# Side-chain replacements in a minibinder against a histidine kinase

The target was a multi-sensor signal transduction histidine kinase from *Candidatus* Puniceispirillum marinum, possibly a single domain of it.

Target sequence: MTQLCWSFRQVHMMASQQNPKLRFAAIAANLAPARNAVRHYMARNGWQDMEMDVSIALGEVLQNIVRHGFTAHDKSGHFVLYLKATDLRLYIEVVDNALPSDPATWTSAGKPLHEGGHGLRLIKSIAHKVDFIPLKTGNKVCLYFWKR

Starting binder sequence: NKPPGAHFLTVDIGDSRLWVTFRRDSPDTVTVEIDVETAEGSDLATMTGPAEDLSPVRRYVRRNLTPEQARKALAFIEEAA

Here is the predicted structure of the unmutated complex.
Amino acid sequence: MTQLCWSFRQVHMMASQQNPKLRFAAIAANLAPARNAVRHYMARNGWQDMEMDVSIALGEVLQNIVRHGFTAHDKSGHFVLYLKATDLRLYIEVVDNALPSDPATWTSAGKPLHEGGHGLRLIKSIAHKVDFIPLKTGNKVCLYFWKR
Amino acid sequence: NKPPGAHFLTVDIGDSRLWVTFRRDSPDTVTVEIDVETAEGSDLATMTGPAEDLSPVRRYVRRNLTPEQARKALAFIEEAA
């Protein structure tokens, strides 16, 4: 009790330095580069121990966008990653311009699968919190991770 | 998969986003992060101290956040504690 005091630390950061925003064409070839960019961000910010888990959860989200977010001939699709890490929390936001979807129908990798679709379940088993937010012109997925 | 003892608030207020994390590190110790993010950047405060006396956290909130941000943060901290 008597030896326990409040400690205080404060950091102010410019938006470009604190909140990287990364844009990718929504094609299969960009899934690995997108995951790698997040992995490098995590390593620089002290989150390297969660790299595999985050890569798996993010991979499921991105695969949903690429596989199911656009018609077969739509080549204008994009997604943007917004990354924010603190000592306690890692936040990854994925915004796309795919067809809007109802979160209630996201049962596995963004499509309803009979038996064996595990993408949404997998994401929820890895991330501390997941928000699915339909937008007027796309979708937003927010992934939250807590350092033990 | 969720860590025990941690609570999160994220809320948009005007043109800002308020982030509050409350983690009970032990029966005696908590860590609170308060982050106010705008288009220009963010201001992250991290406070660690005795769980029995959150007065310094509440004082920081009242003095440094807007009235609406403070109301949201204080309500959240009350629920998390």
């Amino acid at each position: 009790m008597t030896q326990l005091c409040w400690s205080f630390r404060q950091v102010h950061m410019m938006a470009s330095q604190q909140n990287p925003k990364l844009r990718f064409a929504a094609i299969a070839a960009n899934l690995a580069p997108a995951r790698n960019a997040v992995r490098h961000y995590m390593a620089r910010n002290g989150w390297q121990d969660m790299e595999m888990d985050v890569s798996i959860a993010l991979g499921e989200v991105l695969q949903n966008i690429v596989r199911h977010g656009f018609t077969a001939h739509d080549k204008s699709g994009h997604f943007v990653l917004y990354l924010k890490a603190t000592d306690l929390r890692l936040y990854i936001e994925v915004v796309d311009n795919a067809l809007p979807s109802d979160p209630a129908t996201w049962t596995s990798a963004g499509k309803p699968l009979h038996e064996g679709g595990h993408g949404l379940r997998l994401i929820k088993s890895i991330a501390h919190k997941v928000d699915f937010i339909p937008l007027k012109t796309g979708n937003k997925v927010c992934l939250y991770f807590w350092k033990r | 998969n969720k860590p025990p003892g941690a609570h999160f608030l994220t809320v948009d207020i005007g043109d800002s986003r308020l982030w509050v994390t409350f983690r009970r590190d032990s029966p005696d110790t908590v860590t609170v992060e308060i982050d106010v993010e705008t288009a220009e950047g963010s201001d992250l405060a991290t406070m660690t101290g005795p769980a029995e006396d959150l007065s310094p956290v509440r004082r920081y909130v009242r003095r440094n956040l807007t009235p609406e941000q403070a109301r949201k943060a204080l309500a959240f901290i009350e629920e998390a504690a």

All structures and effects described here were computed, with outcomes judged at the predicted interface, and none was measured.

## The sheet face and the paired strand

The first step combined Thr10Gln, Trp19Met and Asp35Trp in the binder and greatly reduced predicted binding, leaving no reliable model of the complex. Originally, binder Trp19 had rested against target Lys84, Arg89 and Tyr91, Asp35 had formed a salt bridge with Lys84, and Thr10 had grazed target Tyr144. Removing an aromatic ring and a complementary charge from one patch may have been responsible, but the three effects could not be separated.

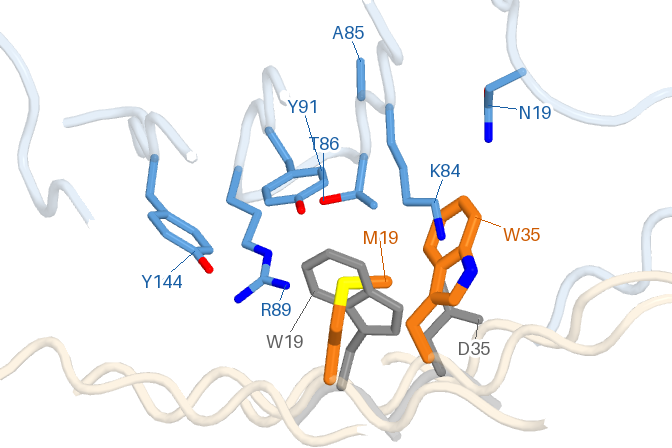
Trp19Met and Asp35Trp near target Lys84, Arg89 and Tyr91, with old side chains in gray, new ones in orange and target residues in blue. Here and below, any dashes link polar atoms that lie close in one sampled model; the text goes by what most predictions agree on, which may be fewer bonds.

Thr46Asn alone also reduced predicted binding sharply and gave no dependable pose. Thr46, in the binder's fourth strand, had formed a backbone hydrogen bond with target Arg9. Asparagine could make the same bond, so the explanation may lie in conformation: threonine, branched at its β-carbon, favors an extended strand more than asparagine does.

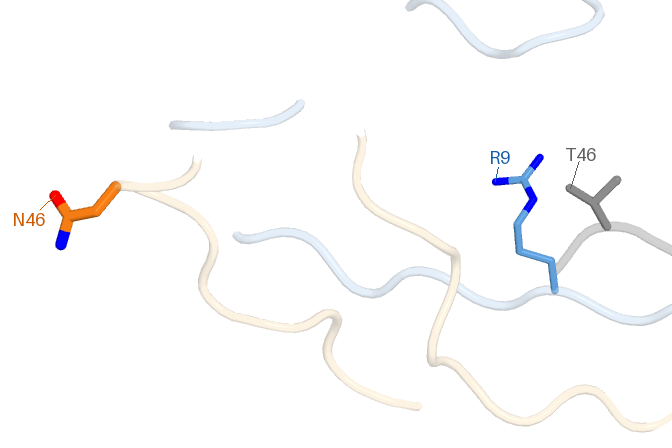
Thr46Asn beside target Arg9, with the variant laid onto the earlier design's pose.

Predicted binding improved with Asp43Thr and Thr48His, both in that strand. Binder Asp43 had touched and hydrogen-bonded to target Gln10, whereas threonine packed against both Gln10 and His12 and bonded to the latter. His48 preserved the backbone pairing with target Ser7. The visible gain was at position 43, although either replacement could have contributed, and both were carried forward.

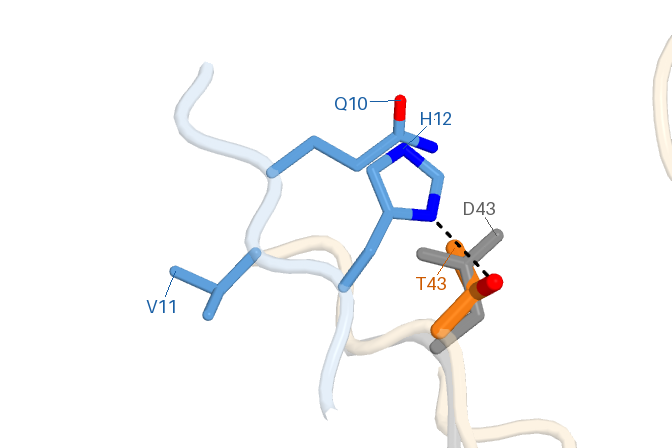
Asp43Thr with target Gln10, Val11 and His12.

Trp19Phe, in the second strand, improved predicted binding over the best design so far and was retained. The smaller ring gave up a contact with target Tyr82 but still lay against Lys84, Arg89 and Tyr91. Arg89 lost its hydrogen bond to binder Thr21 and gained a salt bridge with binder Asp35, suggesting that phenylalanine left room for a better arrangement of charges.

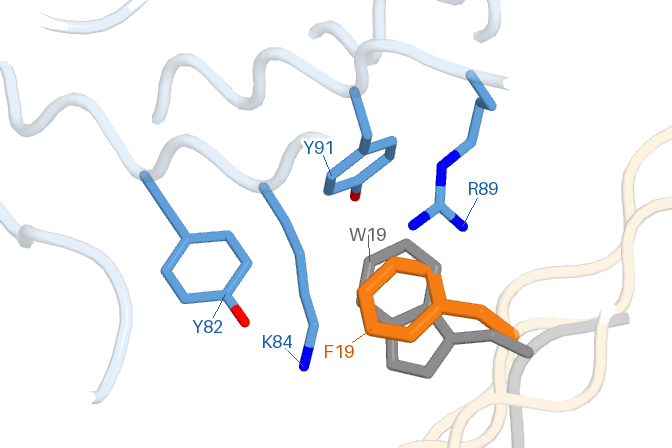
Trp19Phe among target Tyr82, Lys84, Arg89 and Tyr91.

## The target's C-terminal region and flanking contacts

With Phe8Leu in the binder's first strand, predicted binding was reduced. Phenylalanine had reached target Arg89, His128, Lys129, Tyr144 and Trp146, and its backbone had bonded to Lys129. Leucine kept only Tyr144 and Trp146, while binder Arg23 lost its contacts with target Trp146 and Lys147. A flat ring apparently covered this surface better than a branched aliphatic group.

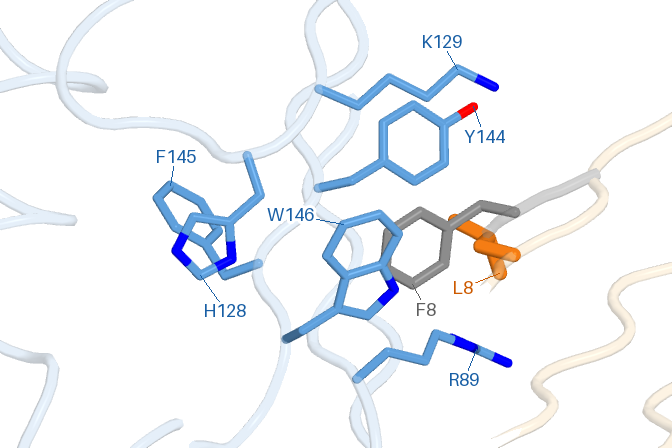
Phe8Leu near target Arg89, His128, Lys129, Tyr144 and Trp146.

Leu44Val with Ala45Val left predicted binding essentially unchanged, and neither was kept. Binder Val44 maintained leucine's backbone pairing with target Val11 and its packing against Thr86. Position 45 shifted its contact from target Phe8 to Gln10. Valine suits a strand, which may explain the tolerance, and contacts elsewhere were both gained and lost.

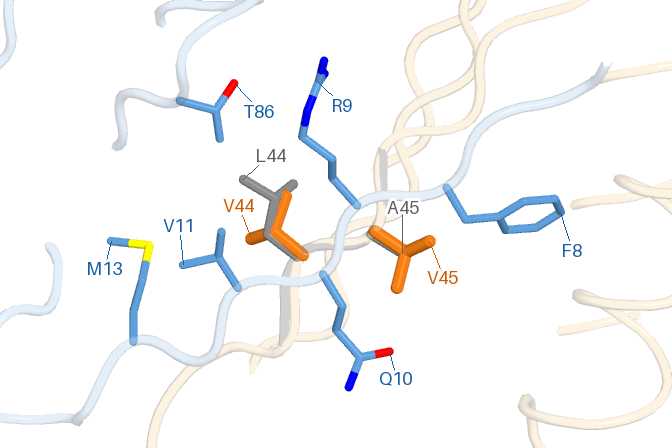
Leu44Val and Ala45Val near target Phe8, Gln10, Val11 and Thr86.

The charge reversal Arg23Glu likewise made no appreciable difference to predicted binding and was set aside. Both binder side chains lay against target Leu88 and Trp146, and a hydrogen bond to Trp146 replaced one to the Lys147 backbone. Although binder Asp35 and Glu37 each lost a salt bridge, position 23 itself did not appear to require a positive charge.

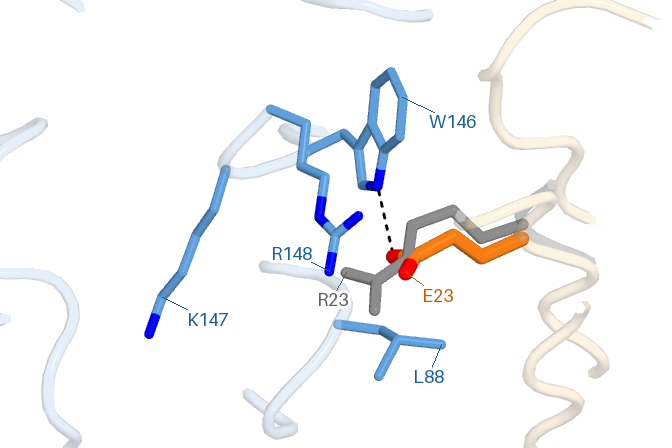
Arg23Glu beside target Leu88, Trp146 and Lys147.

The loop replacements Pro4Ile and Ala39Asp improved predicted binding, and both joined the best design so far. Binder Pro4 had made no lasting contact, but isoleucine settled against target Trp146. Position 39 only brushed target Ala15 before and after. The added hydrophobic packing was the likelier cause, though it was not tested alone.

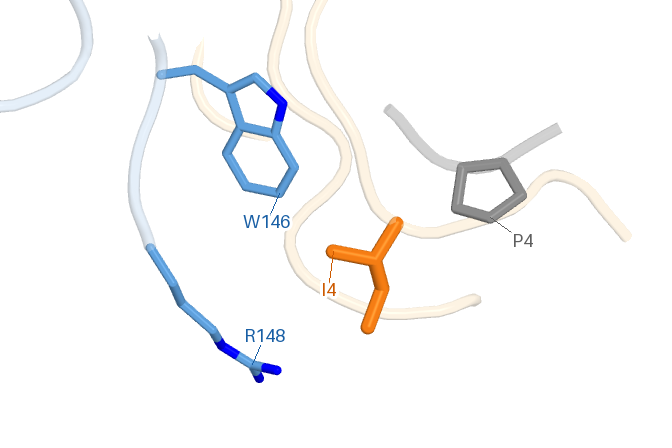
Pro4Ile with target Trp146 and Arg148.

A large reduction in predicted binding followed Phe8Trp with Glu33Arg. Binder Trp8 kept much of phenylalanine's packing but lost target His128 and the backbone bond to Lys129. In the third strand, binder Glu33 had packed against target Thr86 and Leu88 and hydrogen-bonded to Thr86; arginine abandoned Thr86 and formed a salt bridge with Asp87. The new ion pair evidently did not offset the losses, whichever replacement mattered more.

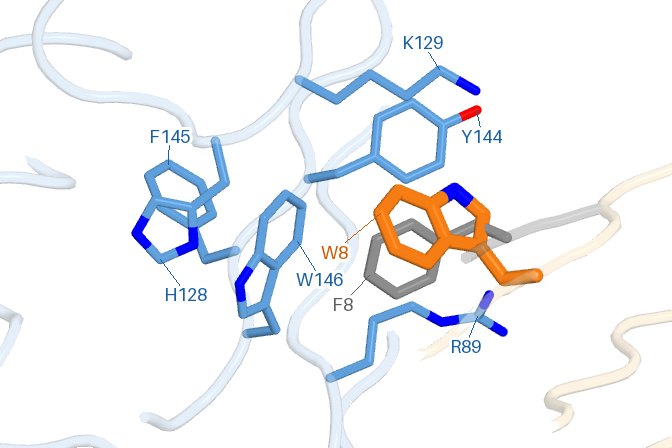
Phe8Trp near target Arg89, His128, Lys129, Tyr144 and Trp146.

Predicted binding was about the same after Thr29Val and Arg63Glu, which were not adopted. Binder Val29 reached target Leu4, where threonine had made no stable contact, and helical position 63 stayed clear of the target with either charge. This small hydrophobic addition seemed to count for little.

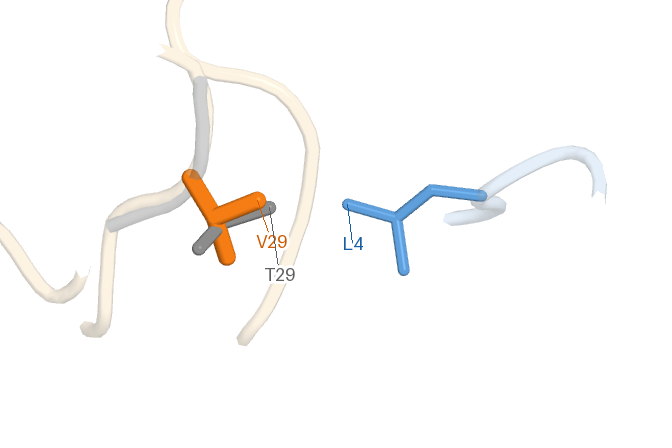
Thr29Val beside target Leu4.

## The central strands and the helix

Val30Ala, Glu33Ser and Asp35Asn together reduced predicted binding substantially. In the binder, Ala30 scarcely reached target Trp6, against which valine had packed, and Ser33 lost Thr86 and only skimmed Leu88. Asn35 made a hydrogen bond to target Lys84 in place of aspartate's salt bridges with Lys84 and Arg89. Lost packing and lost charge complementarity were both plausible causes.

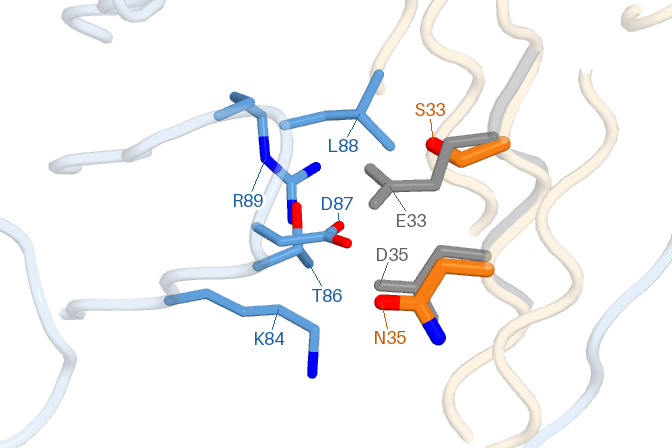
Glu33Ser and Asp35Asn near target Lys84, Thr86, Leu88 and Arg89.

The next step, Arg23Tyr with Val57Tyr, greatly reduced predicted binding. Binder Tyr23 preserved the packing against target Leu88, Trp146 and Arg148 but not the bond to the Lys147 backbone. In the binder's first helix, Tyr57 lost valine's contact with target Trp6. Since glutamate at position 23 had given up the same bond without penalty, suspicion fell more on position 57, although a poor fit of Tyr23 remained possible.

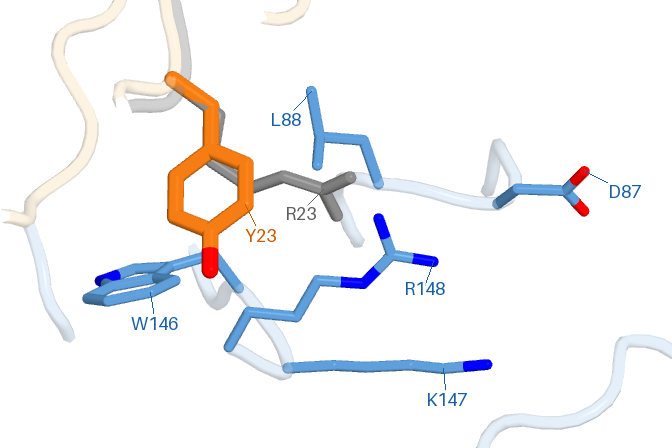
Arg23Tyr with target Leu88, Trp146, Lys147 and Arg148.

Phe19Tyr, Asp25Pro and Thr46Asn also lowered predicted binding markedly. Binder Tyr19 kept phenylalanine's partners, but the salt bridge between binder Asp35 and target Arg89 disappeared. Pro25 lost a backbone hydrogen bond to target Arg148. Asn46 still paired with target Arg9 but no longer packed against it. Thr46Asn had been damaging alone and may have sufficed here.

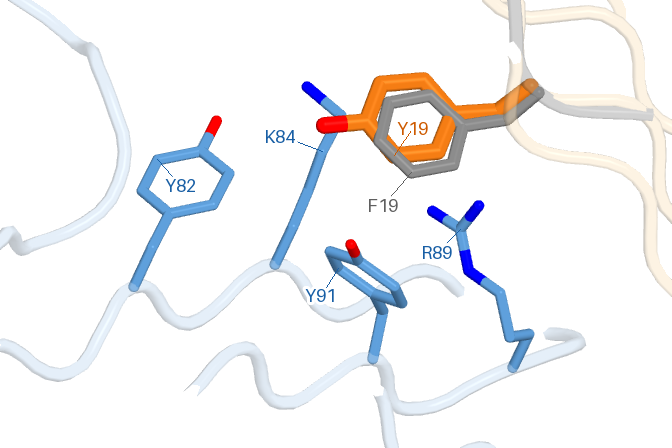
Phe19Tyr among target Tyr82, Lys84, Arg89 and Tyr91.

## The paired strand and the surrounding sheet

Predicted binding was strongly reduced by Ala6Lys with Leu44Phe. Binder Lys6 stayed against target Trp146 but exchanged a backbone bond to His128 for a bond to the Lys147 backbone. Phe44 extended leucine's packing from target Thr86 to Val11, Met13 and Asp87. Meanwhile, binder Phe8 and Thr10 lost hydrogen bonds, and binder Glu33 came close to the like-charged Asp87. The added bulk may have displaced neighboring residues.

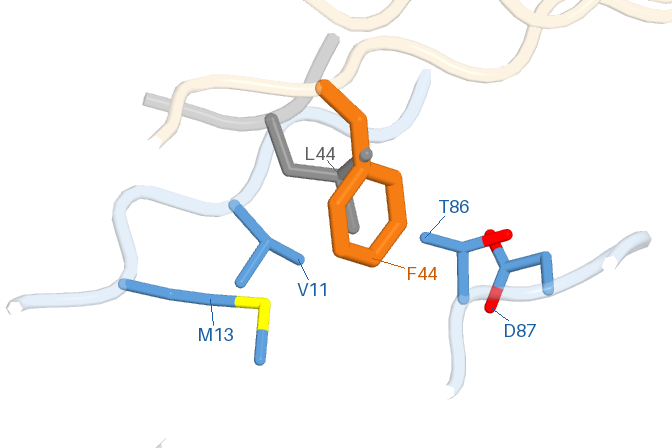
Leu44Phe near target Val11, Met13, Thr86 and Asp87.

Thr29Val, Leu44Ile and Lys72His improved predicted binding, and all were carried forward. Binder Val29 again met target Leu4, while position 72 remained away from the interface. Ile44 kept its backbone pairing and packed against target Val11 instead of Thr86, and nearby binder Ser42 gained hydrogen bonds to target Gln18 and Lys84. Because Thr29Val had appeared in a neutral step, the strand-favoring isoleucine was a plausible, though unproven, source of the improvement.

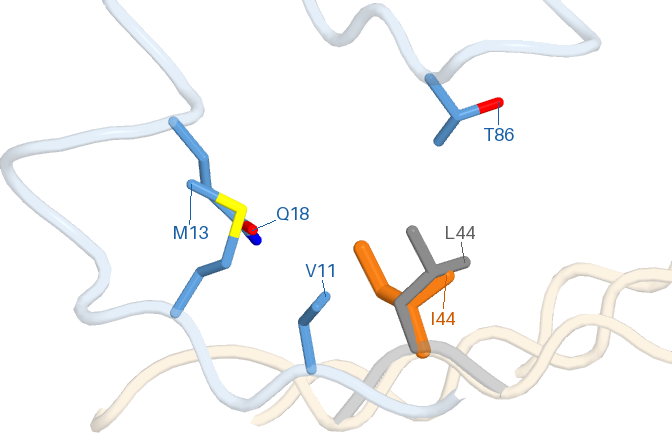
Leu44Ile with target Val11, Met13, Gln18 and Thr86.

Phe8Leu, repeated on this new background, reduced predicted binding. Binder Leu8 now retained target Arg89, Tyr144 and the backbone bond to Lys129, but lost the packing against His128, Lys129 and Trp146. In both backgrounds, leucine thus covered only part of the surface that phenylalanine had occupied.

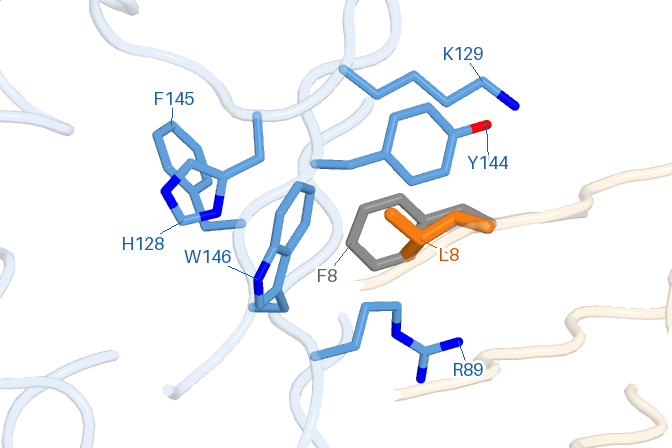
Phe8Leu on the later background, near target Arg89, His128, Lys129, Tyr144 and Trp146.

Combining Glu33Thr, Ser42Phe and Pro50Met caused a large reduction in predicted binding. Binder Thr33 lost glutamate's hydrogen bond to target Thr86 and its salt bridge with Arg89, and hardly met Leu88. Phe42 remained paired with target Met13 but traded serine's hydrogen bonds to Gln18 and Lys84 for packing. Met50 kept target Leu4 and lost Trp6. Each replacement removed an interaction, so none could be singled out.

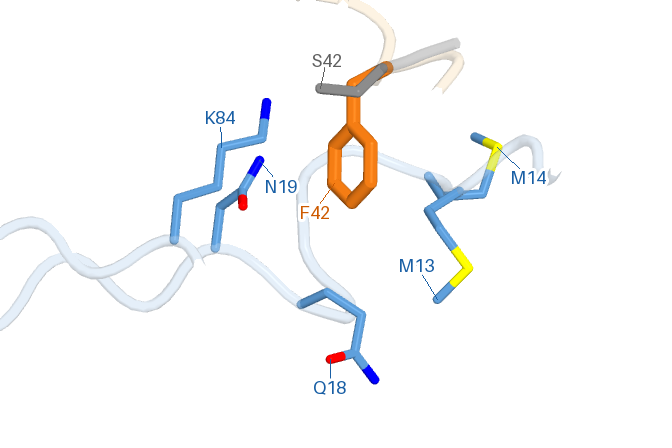
Ser42Phe near target Met13, Gln18 and Lys84.

With Glu33Lys and Ile44Lys, predicted binding was severely reduced, and the complex could not be modelled reliably. Binder Glu33 had engaged target Thr86, Leu88 and Arg89, and Ile44 had lain against target Val11. Lysine at 33 presumably turned attraction to Arg89 into repulsion, while lysine at 44 would have put a charge into a hydrophobic contact.

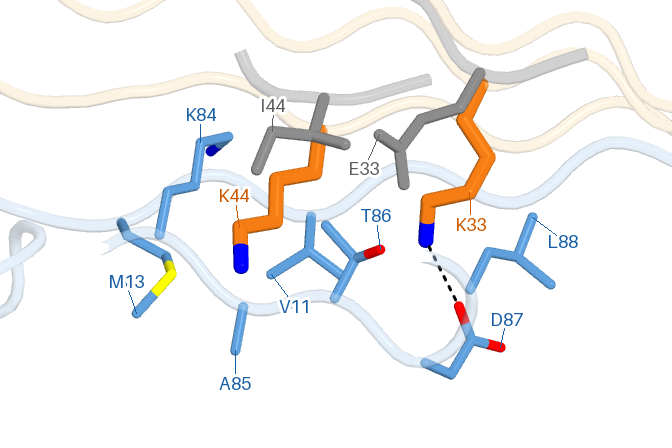
Ile44Lys and Glu33Lys near target Val11, Met13, Thr86 and Leu88.

Thr21Glu with Ile44Tyr greatly reduced predicted binding. Binder Glu21 largely lost threonine's packing against target Leu88. Tyr44 kept Val11, reached Met13, Thr86 and Asp87, and hydrogen-bonded to Asp87, yet binder Phe8 lost target Arg89 and binder Phe19 lost Lys84. As with Phe44, local gains came with losses elsewhere, consistent with crowding, although the new charge at 21 may also have contributed.

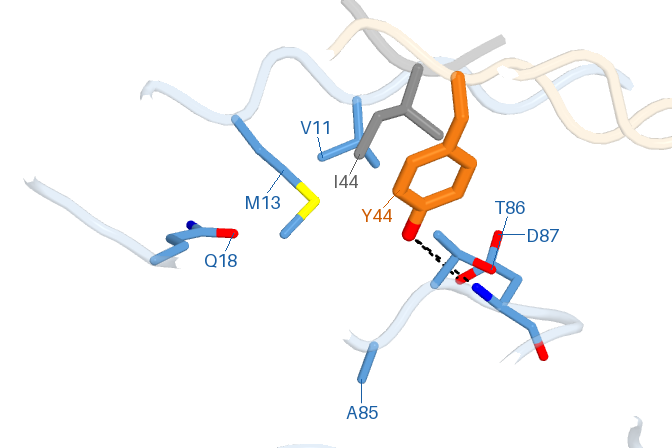
Ile44Tyr near target Val11, Met13, Thr86 and Asp87.

## The resulting interface

The best design overall carried Pro4Ile, Trp19Phe, Thr29Val, Ala39Asp, Asp43Thr, Leu44Ile, Thr48His and Lys72His. Its interface was modelled with confidence, and its predicted binding was greatly improved over the start.

Final binder sequence: NKPIGAHFLTVDIGDSRLFVTFRRDSPDVVTVEIDVETDEGSTIATMHGPAEDLSPVRRYVRRNLTPEQARHALAFIEEAA

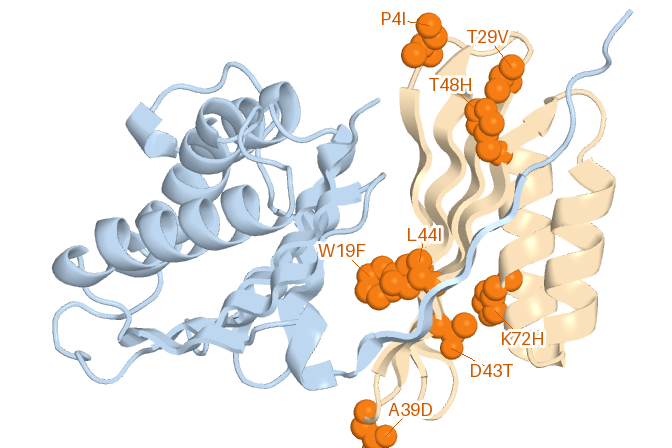
The final complex, with the target in pale blue, the binder in pale orange and side chains that differ from the start as orange spheres.

The predictions favored a binder whose fourth strand paired with the target backbone from Ser7 to Met13. Along this strand they preferred threonine at 46 and, on evidence from combined replacements, serine at 42, threonine at 43 and a compact aliphatic residue at 44, with isoleucine in the best design. Asparagine at 46 was disfavored, as was every variant with an aromatic residue or lysine at 44.

On the sheet face, the predictions favored phenylalanine at binder position 8, spanning target Arg89, His128, Tyr144 and Trp146, over leucine and probably tryptophan. They also favored phenylalanine at 19, against target Lys84, Arg89 and Tyr91. Binder Glu33, Asp35 and Glu37 complemented the basic Lys84 and Arg89, and every variant that removed the acid at 33 or 35 fared much worse, though always alongside other replacements.

At the margins, the favored design placed binder Ile4 against target Trp146, Thr21 against Leu88, and Val30, Pro50 and Val57 around Trp6, while position 23 tolerated either charge. Overall, the predictions favored closely fitting side chains and disfavored variants whose extra bulk gained contacts in one place while losing established ones elsewhere.